# Designing a minibinder for a BlaI/MecI/CopY family regulator

The target is a BlaI/MecI/CopY family transcriptional regulator from Actinomycetes.

Target sequence: MRRLGDLEAEIMDRLWRWKRPATVREVVDDINKERPLAYTTVMTVANILYNKGWLLRGKQGRAWVYSPVRSREEYAAALMEDGLGTSEDRPVALTHFVQQLGADELSALRKALRAAGRQDRS

Starting binder: MAELSSDERIRLLIRFATGFGKALESGDEAAADRAIDEFEAKNPDEEDIRIVRAFARAYRSGDPDAFEKHADAFMEFQDRYFEREEEEEE

Backbone model:
Amino acid sequence: MRRLGDLEAEIMDRLWRWKRPATVREVVDDINKERPLAYTTVMTVANILYNKGWLLRGKQGRAWVYSPVRSREEYAAALMEDGLGTSEDRPVALTHFVQQLGADELSALRKALRAAGRQDRS
Amino acid sequence: MAELSSDERIRLLIRFATGFGKALESGDEAAADRAIDEFEAKNPDEEDIRIVRAFARAYRSGDPDAFEKHADAFMEFQDRYFEREEEEEE
């Protein structure tokens, strides 16, 4: 899975936070609070995301609206998989990753590993 | 003849949309025309160029209904552009 570019990430971050379909205008107006970007630039990148399968696109009234295909967590998991794929020593990479986890995250990881082990027993 | 990679085509489309959009928003018609001409030089589809010019006119008119209609057409032109990319990647 390919890492999101800067503007792609700015669009996805807003759509994940807002948790509702949104127009290009709404995204453009919010980004422009921080830096200037043209409507057509944001529209183009949103349509790239749609064509790559990251966004759903539909009509709401007169306007096209976009919403994420995947949750932020699903995207994070895909990015972790891609990161691991760049390593020449995956056990060492995993050790470093696990060492960065807090107690709640370790507990969640243990639960996930138990679930995966049960599937292998069948 | 050399074909543009998927990444090169995407970068060209983003560059066009950025320059064209900035020109429209500043009211710089000459810059908008230059952006269209540069894009046409690599993408000579007459229908695509007609759509882009109609969008520019709709933008300048200030009519929100015209803008939405021509923005839809502009998006559909991009979908055709991406269809070529998807076919190459498959």

All structures and binding outcomes described here were computed, and none was measured in an experiment.

## Step 1: Positions 65, 68, 78 and 86

Asp65Ser + Glu68Lys + Gln78Ser + Glu86Lys sharply decreased predicted affinity relative to the starting binder, the first reference. The variant could not be placed reliably on the target. Binder Glu68 had formed a salt bridge with target Arg62, which lysine might repel, and Gln78 had hydrogen-bonded to target Thr44 and Asn47, a long reach for serine. Positions 65 and 86 had made no lasting contact. The individual effects could not be separated.

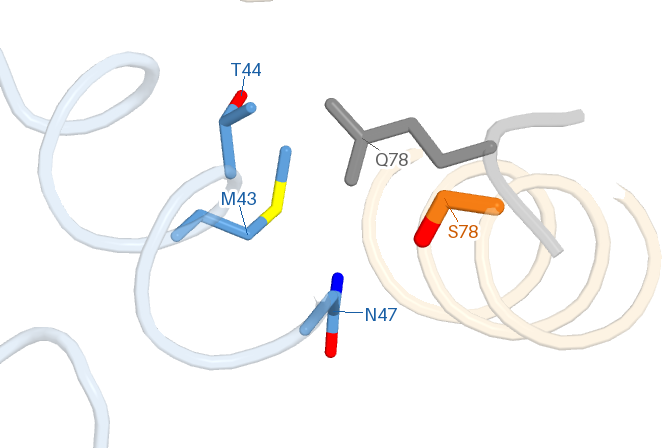
Gln78Ser near target Met43, Thr44 and Asn47, with the variant overlaid on the earlier pose, the old side chain gray, the new one orange and target residues blue. The close-ups each come from a single predicted structure, whose polar contacts are dashed; some don't hold up in repeat predictions, and the text doesn't count them.

## Step 2: Position 14

Ile14Trp was expected to reduce affinity. In the binder's first helix, isoleucine and tryptophan both lay against target Val45 and Ile48. The indole found no new partner, suggesting that this small hydrophobic patch had little use for extra bulk.

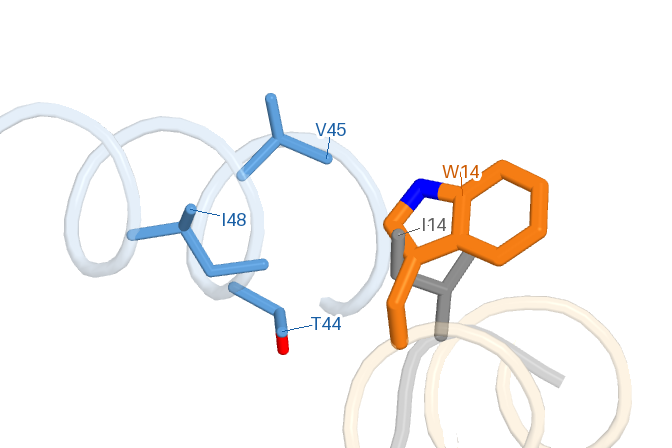
Ile14Trp with target Thr44, Val45 and Ile48.

## Step 3: Positions 22, 25, 72 and 75

Predicted affinity fell steeply with Lys22Leu + Glu25Ser + Asp72Tyr + Met75Phe. Binder position 22 still only grazed target Ala38, while Ser25 lost glutamate's contact with Ala38 and its hydrogen bond to the target's Tyr39 backbone. Tyr72 rested against target Trp64, giving up aspartate's hydrogen bond to it and the salt bridge with target Lys59. Phe75 exchanged target Arg57 for Met43, and binder Gln78 lost hold of target Thr44. New contacts from the binder's third helix apparently could not repay these polar losses.

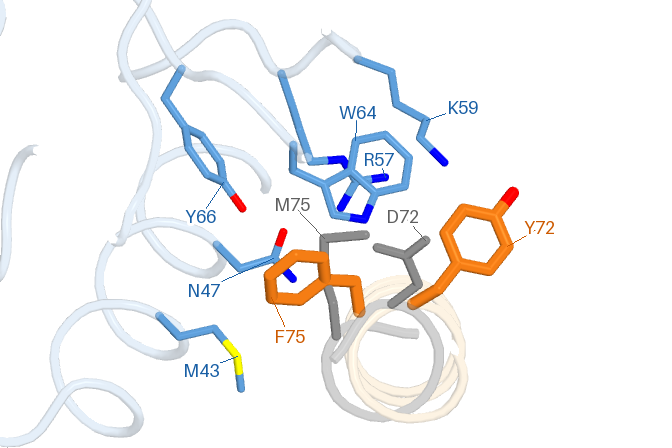
Met75Phe and Asp72Tyr with target Met43, Asn47, Arg57, Lys59, Trp64 and Tyr66.

## Step 4: Positions 10, 13, 22 and 68

Ile10Lys + Leu13Asp + Lys22Glu + Glu68Ile caused a large decrease in predicted affinity and left the binding geometry uncertain. Binder Ile10 and Leu13 had covered target Ile48 and Thr44, respectively, and charges there would probably be costly to bury. Isoleucine at 68 also could not form the salt bridge to target Arg62.

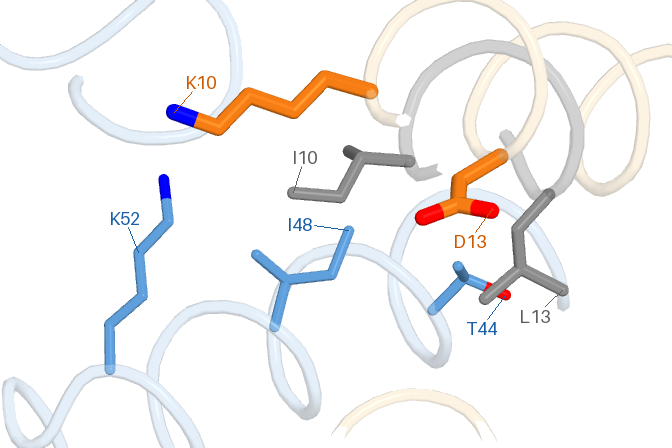
Ile10Lys and Leu13Asp near target Thr44, Ile48 and Lys52.

## Step 5: Position 82

With Phe82Leu, predicted affinity increased, and this variant became the reference. Phenylalanine, in the binder's fourth helix, had touched target Asn47, Ile48 and Asn51, and leucine kept Ile48 and Asn51. The contacts alone did not explain the gain, although a smaller aliphatic side chain may have fitted against the target helix more easily than a rigid ring.

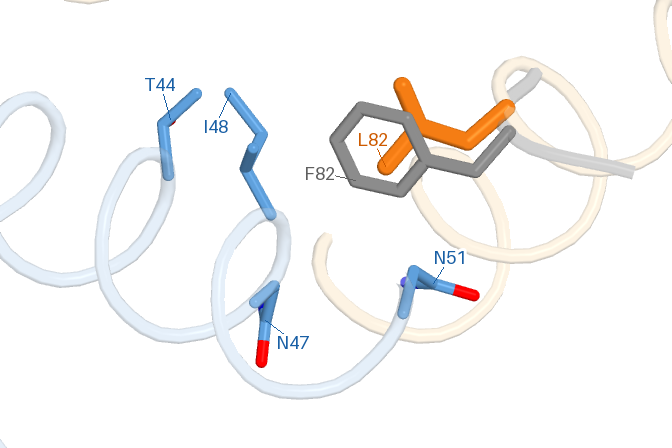
Phe82Leu with target Thr44, Asn47, Ile48 and Asn51.

## Step 6: Position 17

Ala17His was expected to reduce affinity greatly. Binder Ala17 had nestled against target Thr40 and Thr44, with a backbone hydrogen bond to Thr40. Histidine kept that bond and added one to Thr44, but lost the close fit against Thr40. The helices probably approached too closely here to accommodate an imidazole comfortably.

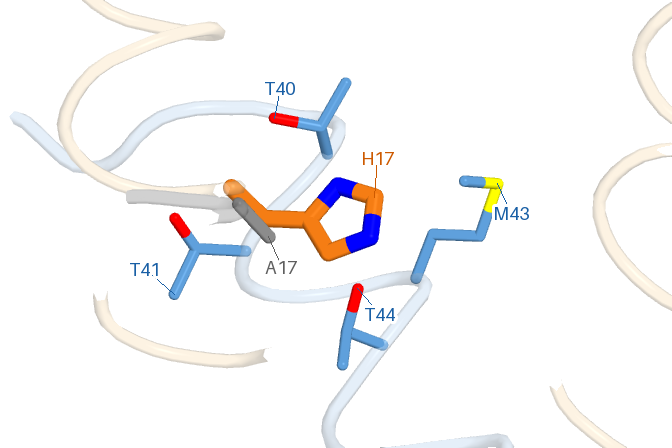
Ala17His with target Thr40, Thr41, Met43 and Thr44.

## Step 7: Position 75

Met75Trp decreased predicted affinity. In the reference, methionine lay against target Arg57 and Trp64. Tryptophan retained Arg57, spread across target Met43, Ala46, Asn47, Tyr50 and Tyr66, and made a backbone hydrogen bond to Asn47, but lost Trp64. The wider footprint was no advantage, perhaps because flexible methionine followed this surface with less strain.

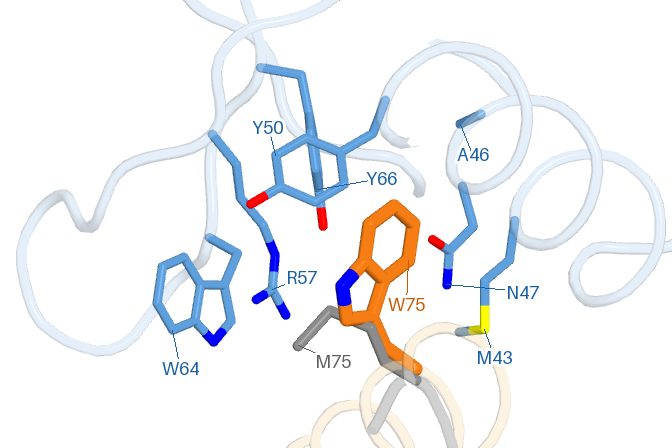
Met75Trp with target Met43, Ala46, Asn47, Tyr50, Arg57, Trp64 and Tyr66.

## Step 8: Positions 13, 17, 67 and 74

A large drop in predicted affinity followed Leu13Phe + Ala17Ser + Phe67Met + Phe74Pro. No dependable model of the complex emerged. Binder Leu13 and Ala17 had met target Thr44, while Phe67 and Phe74 had lain against target Tyr39 and Met43, respectively. Proline could have disrupted the fourth helix, though crowding in the first helix was also possible.

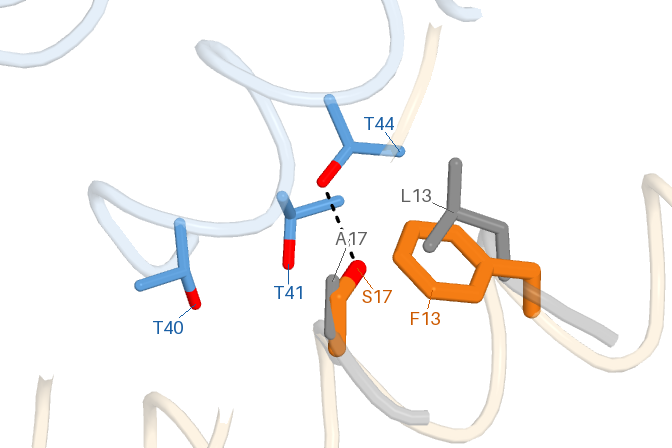
Ala17Ser and Leu13Phe near target Thr40, Thr41 and Thr44.

## Step 9: Positions 13, 25, 74 and 82

Leu13Ile + Glu25Ile + Phe74Tyr + Leu82Ile was expected to reduce affinity substantially. Binder Ile13 no longer reached target Thr44, and Ile25 kept target Ala38 but could not hydrogen-bond to the Tyr39 backbone. Tyr74 preserved the contact with target Met43, whereas Ile82 held target Asn51 without Ile48. Losses at both ends of the interface may have added up.

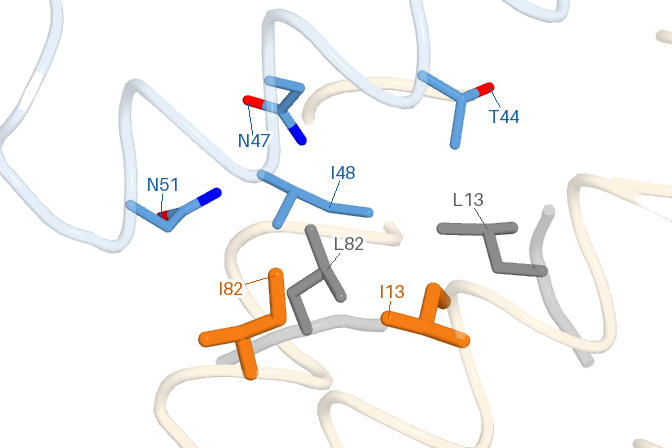
Leu82Ile and Leu13Ile with target Thr44, Asn47, Ile48 and Asn51.

## Step 10: Position 13

On its own, Leu13Arg severely decreased predicted affinity. The binder no longer had a well-defined placement. Leucine had supplied a nonpolar surface against target Thr44, and a long, charged side chain was presumably hard to bury there.

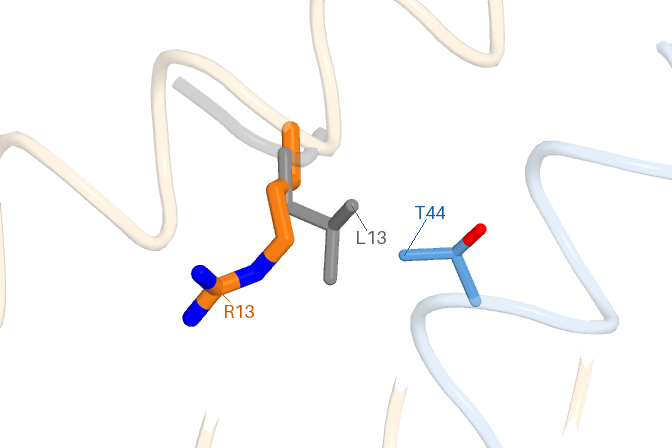
Leu13Arg near target Thr44.

## Step 11: Position 78

Gln78Glu left predicted affinity essentially unchanged, and the reference kept glutamine. Both side chains lay against target Thr44 and hydrogen-bonded to it and to Asn47. Their similar shape and shared ability to accept hydrogen bonds seemed to matter more than charge.

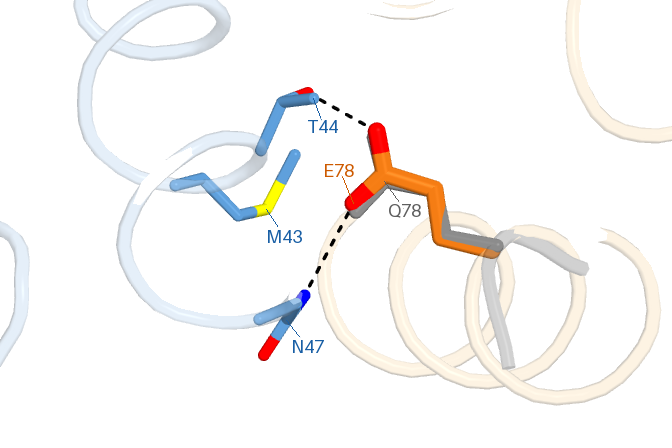
Gln78Glu with target Met43, Thr44 and Asn47.

## Step 12: Positions 10, 55, 68 and 82

For Ile10Met + Phe55Gln + Glu68Val + Leu82Ile, predicted affinity decreased markedly. Binder Met10 made firmer contact with target Ile48 than the reference's isoleucine had, and Ile82 retained target Ile48 and Asn51. However, Gln55 in the third helix lost the ring's contact with target Thr40, and Val68 merely brushed target Arg62 where glutamate had formed a salt bridge. These losses were the likelier causes.

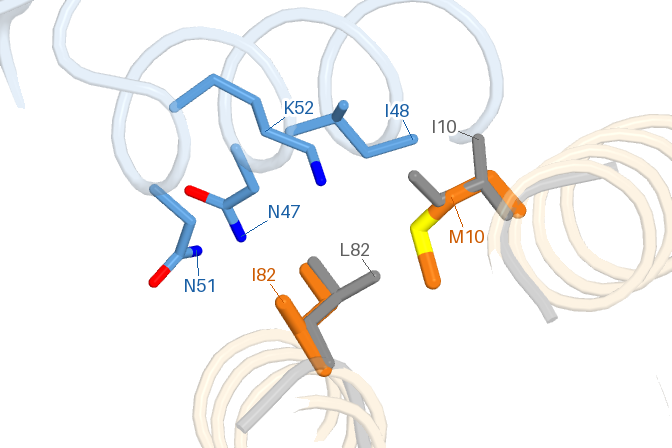
Leu82Ile and Ile10Met with target Asn47, Ile48, Asn51 and Lys52.

## Step 13: Positions 18, 25, 68 and 79

Thr18Val + Glu25Leu + Glu68Asp + Asp79Asn was expected to reduce affinity by a wide margin. Binder Val18 lacked the hydroxyl that had bonded to target Thr41. Leu25 spread over target Pro36, Leu37 and Ala38 but lost the hydrogen bond to the Tyr39 backbone, and the shorter Asp68 lost target Arg62. Asn79 hydrogen-bonded to target Asn47 and Arg57, replacing a bond to Asn51 and a salt bridge with Arg57. Binder Ala17 also shifted its backbone bond from target Thr40 to Thr41. Added nonpolar contact apparently did not offset the weakened polar anchors.

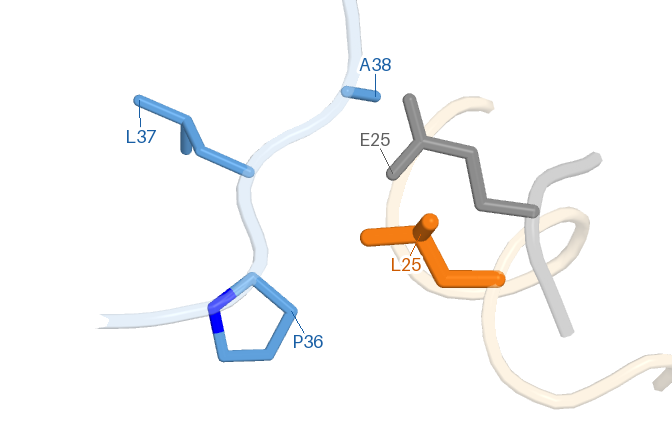
Glu25Leu with target Pro36, Leu37 and Ala38, the old binder overlaid on the new pose.

## Step 14: Position 82

Leu82Ile alone had no appreciable effect on predicted affinity, so leucine stayed. Isoleucine kept target Ile48 and Asn51 and also reached Asn47. Either aliphatic shape seemed acceptable, suggesting that the declines in steps 9 and 12 depended on the accompanying replacements.

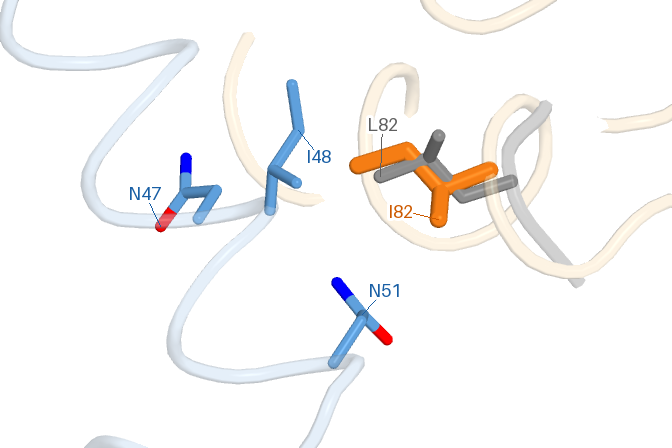
Leu82Ile with target Asn47, Ile48 and Asn51.

## Step 15: Position 85

Predicted affinity held about level with Glu85Asp, which was not adopted. Neither residue, near the end of the binder's fourth helix, touched the target consistently, so shortening the side chain while keeping its charge probably disturbed little.

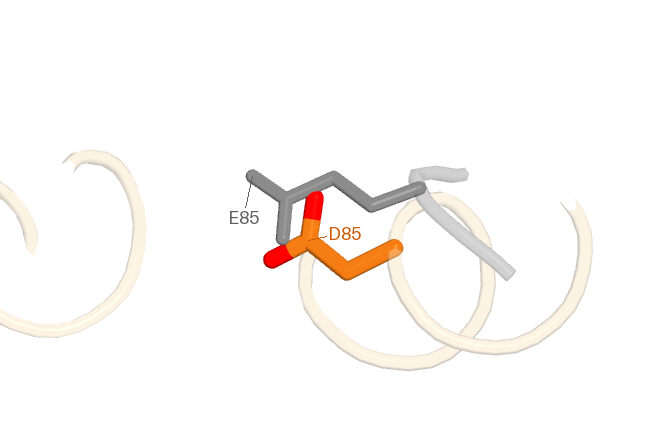
Glu85Asp, with no target residue near enough to be drawn.

## Step 16: Positions 10, 17, 25 and 68

Ile10Val + Ala17Leu + Glu25Arg + Glu68Ser greatly decreased predicted affinity. The resulting complex was too uncertain for its contacts to be read. Binder Ile10 had only skimmed target Ile48 and Lys52, but leucine at 17 may have crowded target Thr40 and Thr44. The glutamates that had engaged the target's Tyr39 backbone and Arg62 were also gone.

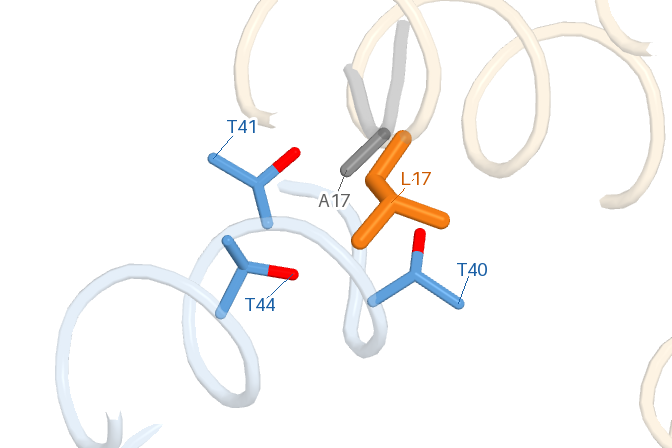
Ala17Leu near target Thr40, Thr41 and Thr44.

## Step 17: Positions 52, 55, 76 and 78

Val52Ile + Phe55Tyr + Glu76Ala + Gln78Leu was expected to enhance affinity, and all four replacements entered the reference. Binder Tyr55 kept the ring against target Thr40, added a hydrogen bond to it and reached Met43. Leu78 traded glutamine's hydrogen bonds for nonpolar contact with target Thr44 and Asn47, showing that those bonds were dispensable in this setting. Positions 52 and 76 stayed out of regular contact.

Elsewhere, binder Leu13 reached target Ile48, binder Phe20 met target Thr40, and the Ala17 backbone bond moved from Thr40 to Thr41. A closer fit along this target helix was a plausible explanation, but no single replacement could be credited.

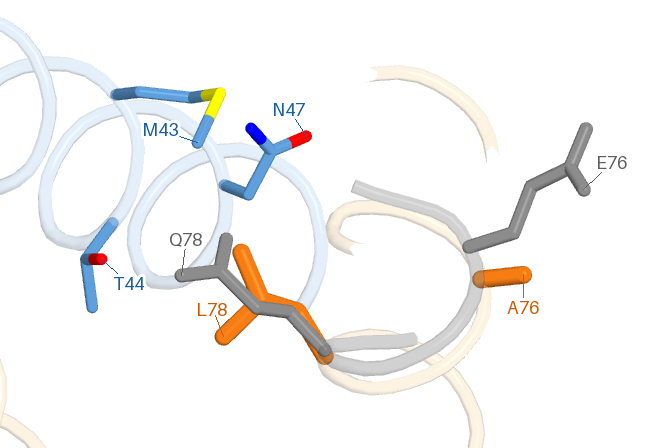
Gln78Leu and Glu76Ala near target Met43, Thr44 and Asn47.

## The resulting design

The best design carried Val52Ile + Phe55Tyr + Glu76Ala + Gln78Leu + Phe82Leu. Its predicted affinity was far above that of the starting binder, and its interface was modelled with confidence.

Final binder: MAELSSDERIRLLIRFATGFGKALESGDEAAADRAIDEFEAKNPDEEDIRIIRAYARAYRSGDPDAFEKHADAFMAFLDRYLEREEEEEE

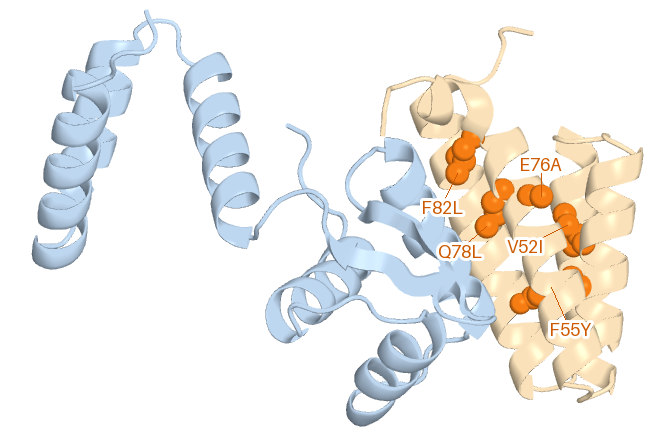
The final complex, with the target pale blue, the binder pale orange and side chains that differ from the start as orange spheres.

## What this target wants from a binder

The predictions favored a close, largely nonpolar fit along the target helix from Tyr39 to Asn51. Binder Ile10, Leu13 and Ile14 covered target Ile48, with Leu13 and the small Ala17 against Thr44. From the fourth helix, Phe67 and Phe74 met target Tyr39 and Met43, Leu78 lay over Thr44 and Asn47, and flexible Met75 reached Arg57 and Trp64. Position 82 preferred a medium aliphatic side chain, leucine or isoleucine, to phenylalanine. Tyr55 offered target Thr40 both a ring and a hydrogen bond, although its benefit, like that of Leu78, was seen only in combination.

Around this core, the favored designs kept acidic side chains: Glu25 for the target's Tyr39 backbone, Glu68 for Arg62 (joined by Asp65 in the final model), Asp72 for Lys59 and Trp64, and Asp79 for Arg57. Every variant that replaced Glu25, Glu68, Asp72 or Asp79 had much lower predicted affinity, though each carried other changes too.

The clearest things to avoid were arginine at binder position 13, histidine at 17 and tryptophan at 14 or 75. Each decreased predicted affinity on its own, even when it added contacts.